User: A tyrosine at the very end of the target chain forms part of this binding site, on an acetyltransferase from a marine sediment metagenome.

The target sequence is: MRFKKWKRPKFKKVTGDLYKTKYNWFVTCPENLELGKNTDIGIFTYINARYGVKIGENVQIGSHCSIFSHNTINDIANKVEINRDAKIGSHSILLPGIIIDTRELIKAFSVVYVKDGKRTIKSGSVVY

The starting 63-residue minibinder is: NEDDKIALDALLETLKFRKIVLKVLSWKEQYKSFQEIVRQVEKVLEKVGSEESDKKFKAILNS

Backbone model:
Amino acid sequence: MRFKKWKRPKFKKVTGDLYKTKYNWFVTCPENLELGKNTDIGIFTYINARYGVKIGENVQIGSHCSIFSHNTINDIANKVEINRDAKIGSHSILLPGIIIDTRELIKAFSVVYVKDGKRTIKSGSVVY
Amino acid sequence: NEDDKIALDALLETLKFRKIVLKVLSWKEQYKSFQEIVRQVEKVLEKVGSEESDKKFKAILNS
């Protein structure tokens, strides 16, 4: 039985340690980005993987998302994990230290962050 | 409040990235998104702005 195998996309240097794919999503430090099979990442999404980002199998990430293992504004840094089969709605922001659970759905226009040791999700009309 | 400060820092980091893409790649599709983030940052700055946050915001705009 023959099956088609998903392949990790190639990363083209844009500037410094910023790279893009032919699908026009972007990653800083792609060497620290783990991608599971059959991941689907939308246009203009940015992944800062400087401190590690792990994306499990079959994860869908919408367009215009921001996934930060490092926030350079406040220098908070921590690995981000998105477990298999999760779906991240377009225009969402995941801040350092976030873990998204298996099959979890994050609504579009969400900001997900850690506050007082607990994951907090602020969803709604946060426009970009 | 603290949630607004966290949102401000998230928006500023997003804006910083969008500025790089606009500057290096000149993509019109990102310009509208960039302007909208600027507007949201201005609203949040009215609520929780500081001299430091204002400086960071202006540095991004002038980059």
């Amino acid at each position: 039985m023959r099956f088609k195998k998903w392949k990790r996309p190639k990363f083209k240097k844009v500037t410094g340690d910023l790279y893009k794919t032919k699908y026009n999503w972007f990653v800083t430090c792609p060497e620290n980005l783990e991608l599971g099979k059959n991941t689907d990442i939308g246009i203009f999404t940015y992944i800062n993987a400087r401190y590690g980002v792990k994306i499990g199998e079959n994860v869908q990430i919408g367009s215009h998302c921001s996934i930060f293992s490092h926030n350079t504004i406040n220098d908070i840094a921590n690995k981000v994990e998105i477990n298999r089969d999760a779906k991240i709605g377009s225009h969402s922001i995941l801040l350092p230290g976030i873990i998204i659970d298996t099959r979890e759905l994050i609504k579009a226009f969400s900001v997900v962050y850690v506050k007082d040791g607990k994951r907090t999700i602020k969803s709604g009309s946060v426009v970009y | 409040n603290e949630d607004d400060k966290i949102a401000l820092d998230a928006l500023l980091e997003t804006l910083k990235f969008r500025k790089i893409v606009l500057k290096v790649l000149s993509w019109k599709e990102q310009y509208k998104s960039f302007q909208e983030i600027v507007r949201q940052v201005e609203k949040v700055l009215e609520k929780v702005g500081s001299e430091e946050s204002d400086k960071k915001f202006k540095a991004i705009l002038n980059s």

How do they fit together?

Expert: All structures and binding effects here are computed predictions, not experimental measurements. That tyrosine, the target's Tyr128, meets binder Thr14, Glu36 and Ile37. The binder's first helix supplies most of the interface, running from target Lys115 past the Asn71 to Asn74 loop and on to Phe26. Each mutant is built on and compared with the parent sequence, meaning the best design so far.

User: What does E2R/E36W/I60R do?

Expert: It ranks far worse. In the parent sequence, Glu2 lies against target Lys115, Glu36 against target Val127 and Tyr128, and Ile60 grazes target Ile73. The mutant has no reliable placement on the target, so the contacts cannot show which edit matters.

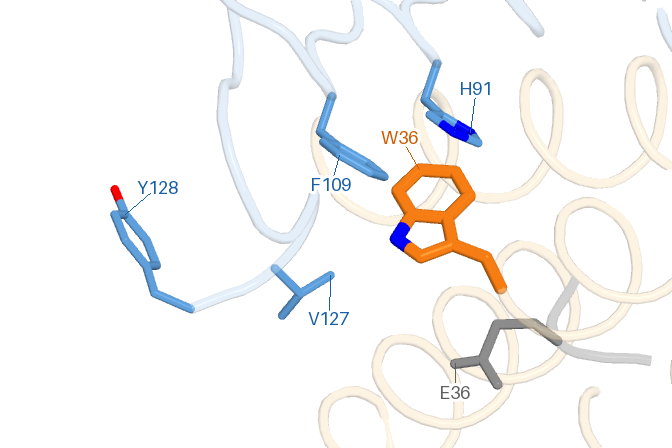
E36W near target Val127 and Tyr128, with the old side chain gray, the new one orange and target residues blue. Here and below, any dashes link polar atoms that lie close in one sampled model; the text counts only contacts that most of the models share.

User: And E13D/Q40N/I60M?

Expert: The calculation strongly disfavors it. Binder Glu13 normally rests on target Phe68 and hydrogen bonds to the side chain and backbone of Thr72, while binder Gln40 meets target Val127. A shorter aspartate might not reach Thr72, but the bound arrangement is uncertain and the other edits could contribute.

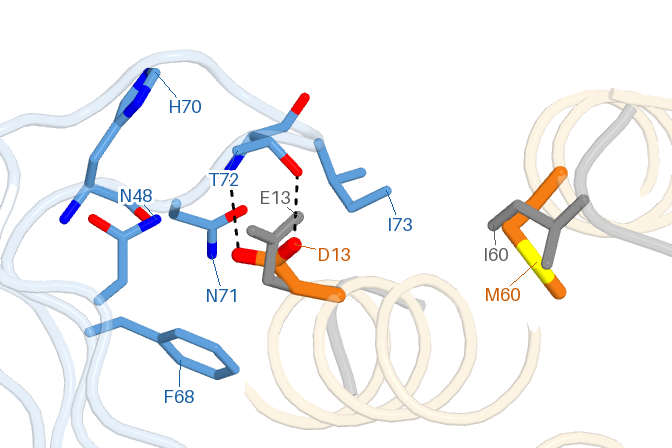
E13D and I60M with target Phe68, Asn71, Thr72 and Ile73.

User: How about A10V/E13R/F17I?

Expert: This is a much poorer predicted binder. It alters Glu13 along with Ala10, which sits on target Ile93 and Leu95, and Phe17, which sits on target Leu18, Phe26 and Tyr46. No dependable complex emerges, and the charge reversal cannot be separated from the shape changes.

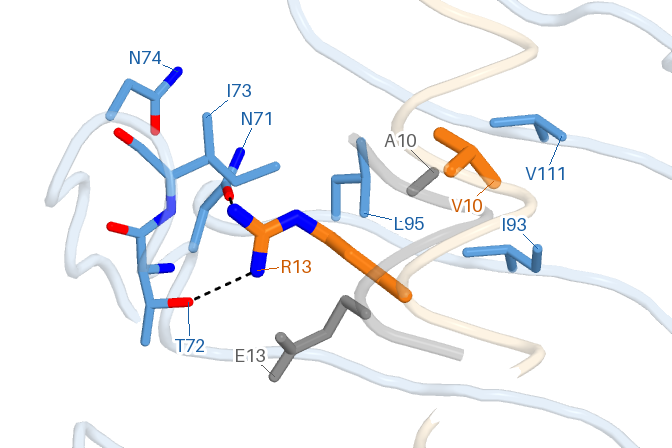
E13R and A10V with target Asn71, Thr72, Ile93 and Leu95.

User: What happens with D3Q?

Expert: It is predicted to diminish binding. Binder Asp3, early in the first helix, forms a salt bridge with target Lys115 and a hydrogen bond with Tyr113. Neutral glutamine only brushes that tyrosine, suggesting that the carboxylate helps secure this end of the helix.

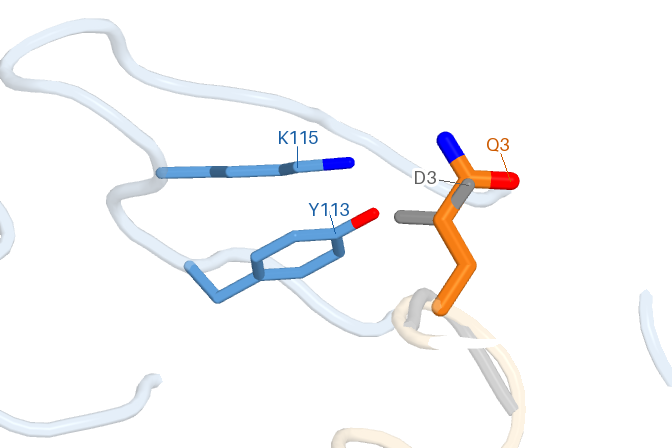
D3Q beside target Tyr113 and Lys115.

User: What about A10V/V21W/S33Y?

Expert: A far weaker binder is expected. All three side chains grow: Ala10 against target Ile93 and Leu95, Val21 against target Phe26, and Ser33 near target His64. Crowding is possible, but there is no trustworthy structure to confirm it.

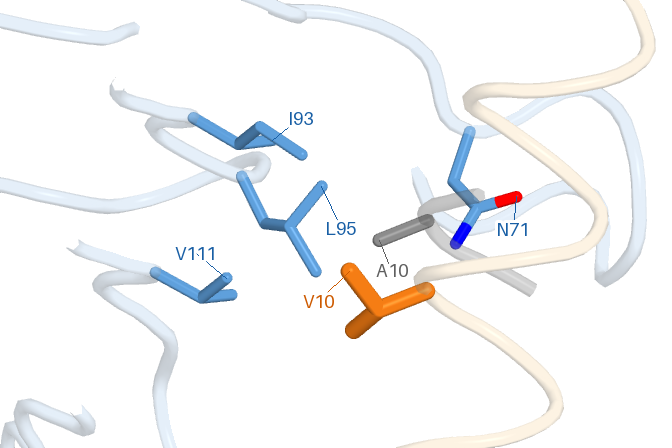
A10V among target Asn71, Ile93, Leu95 and Val111.

User: How does L12M compare?

Expert: It ranks about the same, and the parent sequence stays. Methionine lies against target Ile73 just as binder Leu12 does, so this flexible hydrophobic chain seems an adequate substitute.

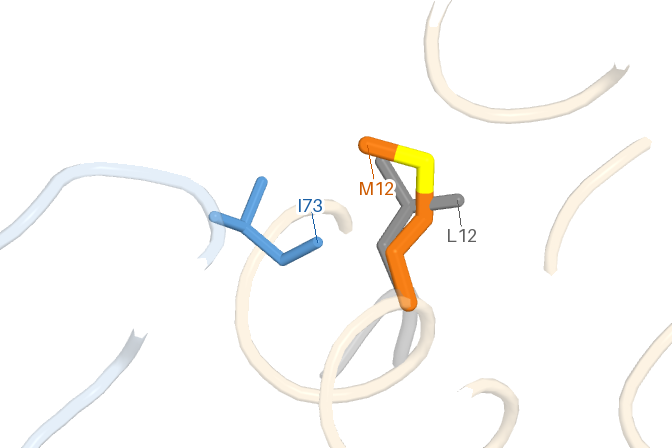
L12M beside target Ile73.

User: And L12V?

Expert: That edit is predicted to diminish binding sharply. Where leucine meets target Ile73, valine leaves the whole binder without a convincing position. It is shorter than leucine or methionine and branches close to the backbone, so it may both reach poorly and suit the helix less.

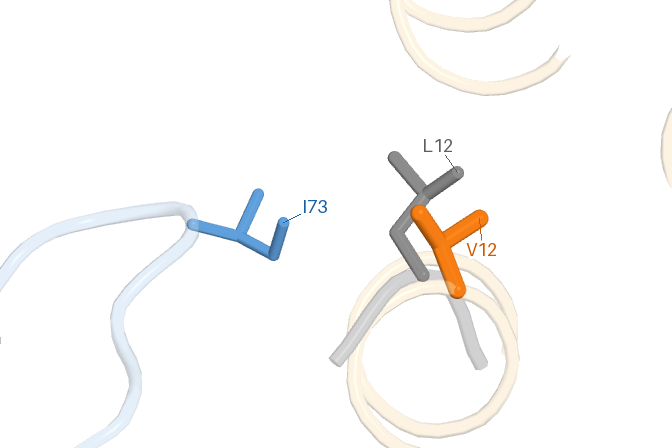
L12V beside target Ile73.

User: What does I20R do?

Expert: It is favored by the calculation and becomes the parent sequence. Binder Ile20 only skims target Thr15 and Leu18, whereas arginine forms a salt bridge with target Asp17. The long, positive side chain probably exploits a charge that isoleucine cannot use. Elsewhere, binder Arg18 gains a hydrogen bond to the target's His64 backbone, and binder Thr14 leaves target Tyr128.

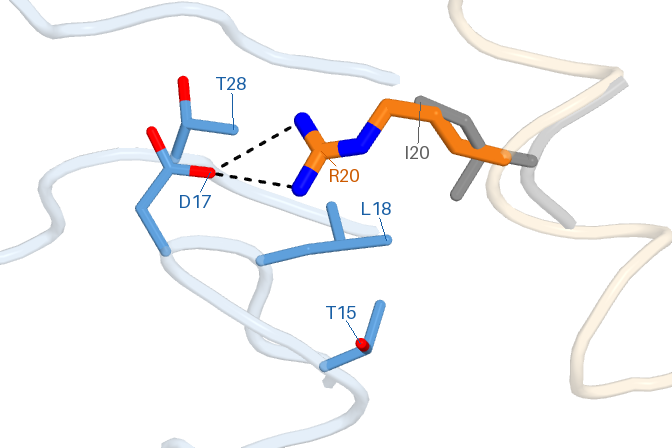
I20R with target Thr15, Asp17 and Leu18.

User: How does D3I/K16Y/E36L fare?

Expert: It ranks much worse. Binder Ile3 touches target Tyr113 but loses aspartate's hydrogen bond and salt bridge. Binder Tyr16 gives up lysine's hydrogen bond to target Thr72, and Leu36 hardly reaches target Tyr128. Lost polar pairing is a plausible cause, consistent with D3Q, though no edit is isolated.

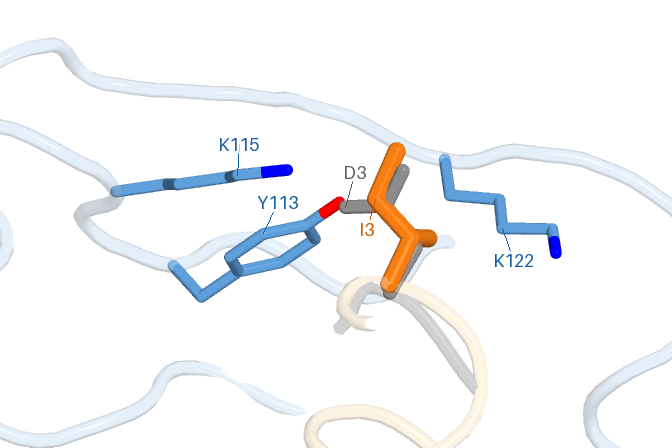
D3I with target Tyr113, Lys115 and Lys122.

User: And L12Y/W27K?

Expert: This pair is heavily disfavored by the calculation. Binder Tyr12 still meets target Ile73, but Lys27, in the binder's loop, abandons tryptophan's contacts with target Asn24, Phe26 and Phe44. Binder Asp9 also loses its backbone hydrogen bond to target Asn71. Either edit could be responsible.

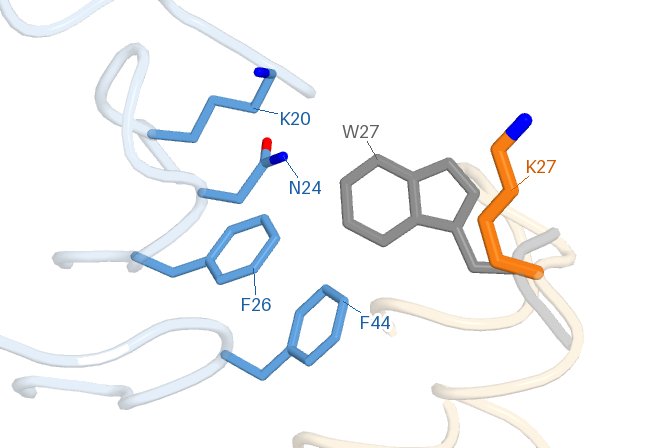
W27K with target Asn24, Phe26 and Phe44.

User: What about D3E/D9V/A10S?

Expert: It is expected to be a much weaker binder. The edits lengthen the acid paired with target Lys115, remove the aspartate that hydrogen bonds to target Asn74, and put a hydroxyl by the target's hydrophobic Ile93 and Leu95. Each could be costly, but the modelled complex is too uncertain to say.

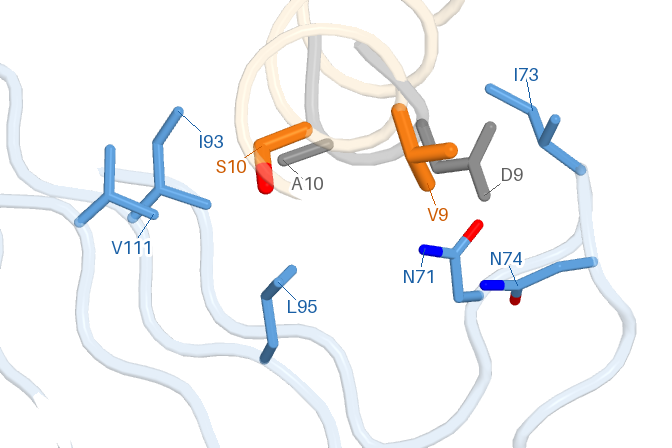
A10S and D9V with target Asn71, Asn74, Ile93 and Leu95.

User: What happens with A10G?

Expert: The mutant is a poorer predicted binder. Without alanine's methyl group, packing against target Ile93 and Leu95 gives way to glancing contacts. That loss, perhaps with glycine's tendency to loosen helices, seems to outweigh a new salt bridge between binder Asp4 and target Lys122.

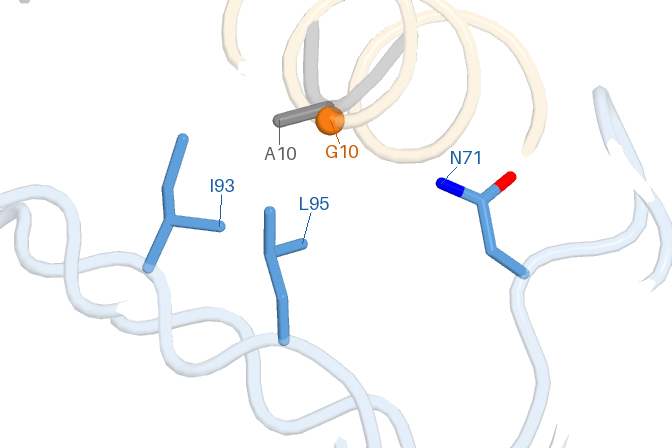
A10G with target Asn71, Ile93 and Leu95.

User: And A10W/F17M/L25D?

Expert: Predicted binding is essentially unchanged, so these edits are not kept. Binder Trp10 retains target Ile93 and Leu95 and adds Val111 and Val126. Binder Met17 keeps target Tyr46 but trades Leu18 and Phe26 for Phe68, while binder Asp25 gains a salt bridge to target Lys20. Losses, including binder Asp3's hydrogen bond to target Tyr113, may offset the gains. In this combination, position 10 has room for a large residue.

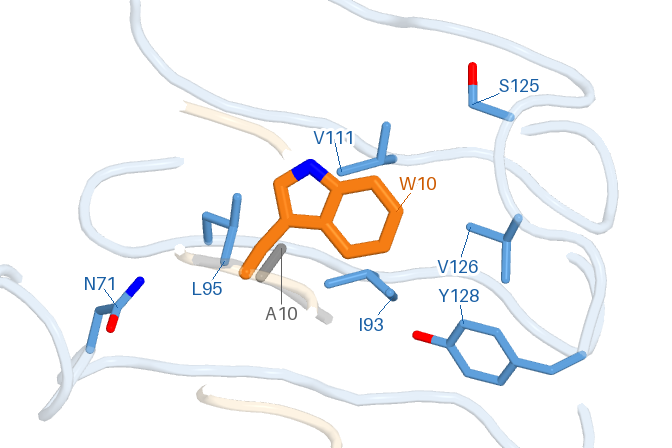
A10W with target Ile93, Leu95, Val111 and Val126.

User: How does K16R/Q30V compare?

Expert: It ranks level with the parent sequence, which is retained. Binder Arg16 preserves the hydrogen bond to target Thr72, and binder Val30 lies on target Phe44 as glutamine does. Both appear to fill the existing roles.

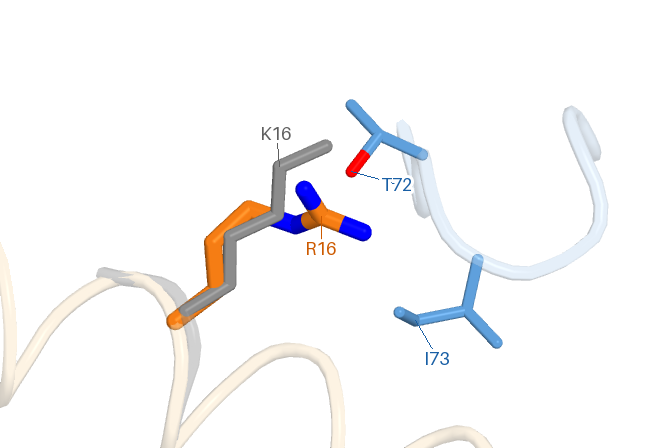
K16R beside target Thr72 and Ile73.

User: What about A7I/K16R/W27T?

Expert: Together they are predicted to boost binding, and all three are carried forward. Binder Ile7 lightly touches target Lys122, Ser125 and Val126, where alanine has no lasting contact. Binder Arg16 both hydrogen bonds to and lies against target Thr72. Binder Thr27 gives up tryptophan's contacts, so that ring is dispensable here. Binder Arg18 and Arg20 also gain hydrogen bonds to target His64 and the Thr15 backbone, respectively. No single edit can take the credit.

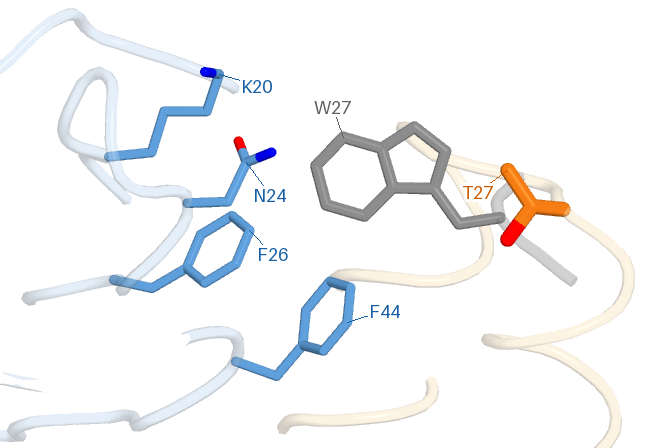
W27T with target Asn24, Phe26 and Phe44.

User: What does E29D do?

Expert: The calculation is about indifferent, and the edit is dropped. Binder Glu29, in the second helix, only grazes target Phe44, and aspartate makes no consistent contact. There seems little to lose.

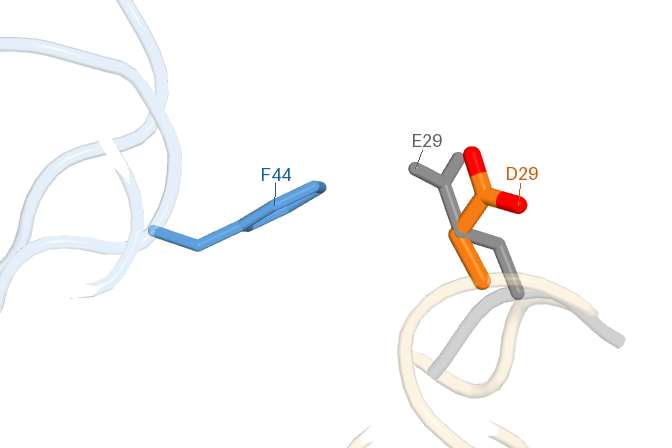
E29D near target Phe44.

User: And V21L/E46K?

Expert: This is a better predicted binder and becomes the parent sequence. Binder Leu21 rests on target Phe26 as valine does, and binder Ile7 settles against target Lys122. Binder position 46 has no stable target contact before or after. Leucine may fit the aromatic ring or the helix better, but an indirect effect of Lys46 is also possible.

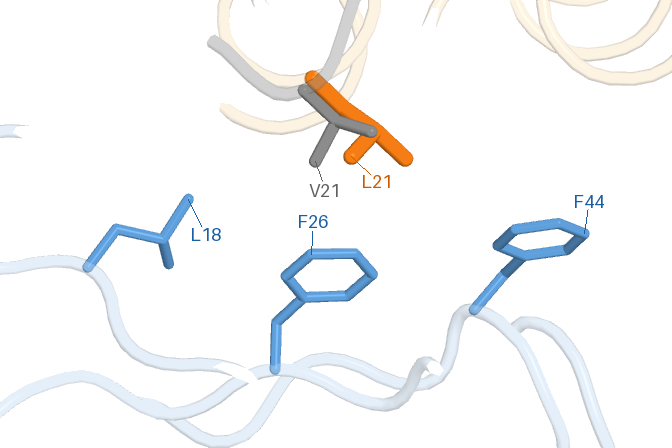
V21L with target Leu18, Phe26 and Phe44.

User: How about Q30A/S33A?

Expert: Expected binding stays about the same, and the parent sequence stands. Binder Ala30 still meets target Phe44, and Ala33, like serine, only brushes target His64. Neither polar group appears essential.

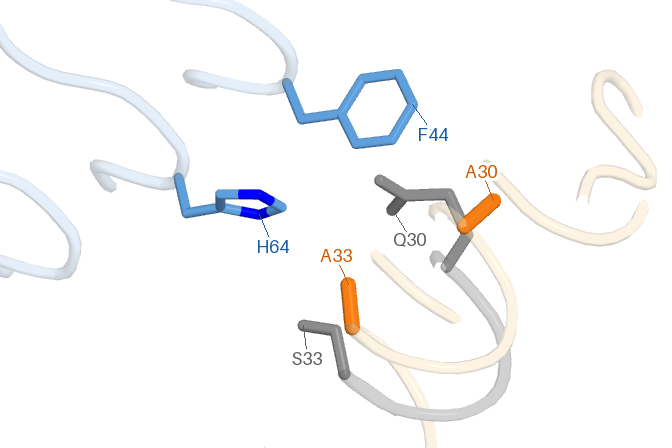
Q30A and S33A with target Phe44 and His64.

User: What happens with R20P?

Expert: It ranks worse. Proline loses binder Arg20's salt bridge to target Asp17 and its hydrogen bond to the Thr15 backbone, and may also distort the helix. Together with I20R, this suggests that arginine's polar contacts matter.

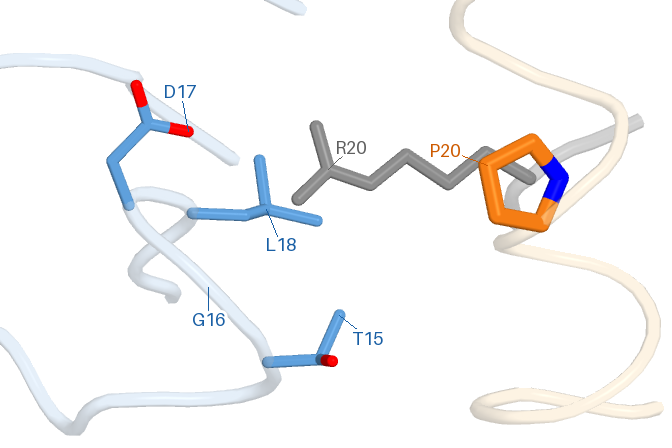
R20P with target Thr15, Gly16, Asp17 and Leu18.

User: Which design ranks best overall?

Expert: The one carrying A7I/K16R/I20R/V21L/W27T/E46K. It ranks far better than the start, and its interface is predicted with confidence.

Its sequence is: NEDDKIILDALLETLRFRKRLLKVLSTKEQYKSFQEIVRQVEKVLKKVGSEESDKKFKAILNS

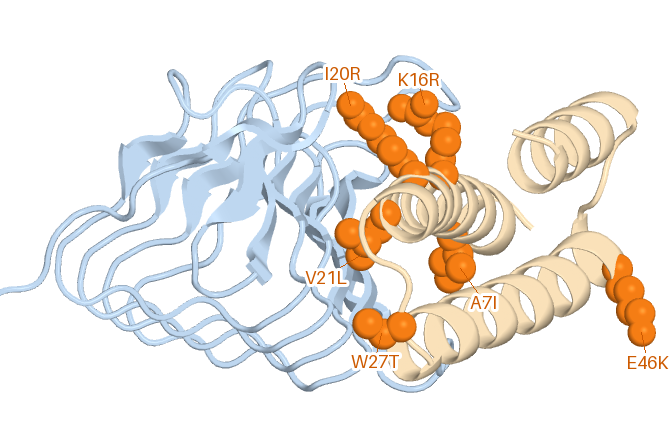
The whole final complex, with the target pale blue, the binder pale orange and side chains that differ from the start as orange spheres.

User: What does this target want from a binder?

Expert: The predictions favor a first helix that combines hydrophobic packing with well-placed charges. Single edits support Asp3 for target Tyr113 and Lys115, Arg20 for target Asp17, leucine or methionine at 12 for target Ile73, and alanine over glycine at 10 for target Ile93 and Leu95.

Combined edits give less direct support to binder Asp9, Glu13 and Arg16, which hydrogen bond to the target's Asn71 to Asn74 loop, to hydrophobic Phe17 and Leu21 around target Phe26, and to Ile7 by target Lys122. In the second helix, binder Glu36, Ile37 and Gln40 cover the target's tail, while positions 29, 30 and 33 tolerate smaller side chains.

The calculation argues against removing the binder's charge at 3, or placing glycine at 10, valine at 12 or proline at 20. Replacing binder Glu13 also looks risky, although that evidence comes only from mutants with several edits.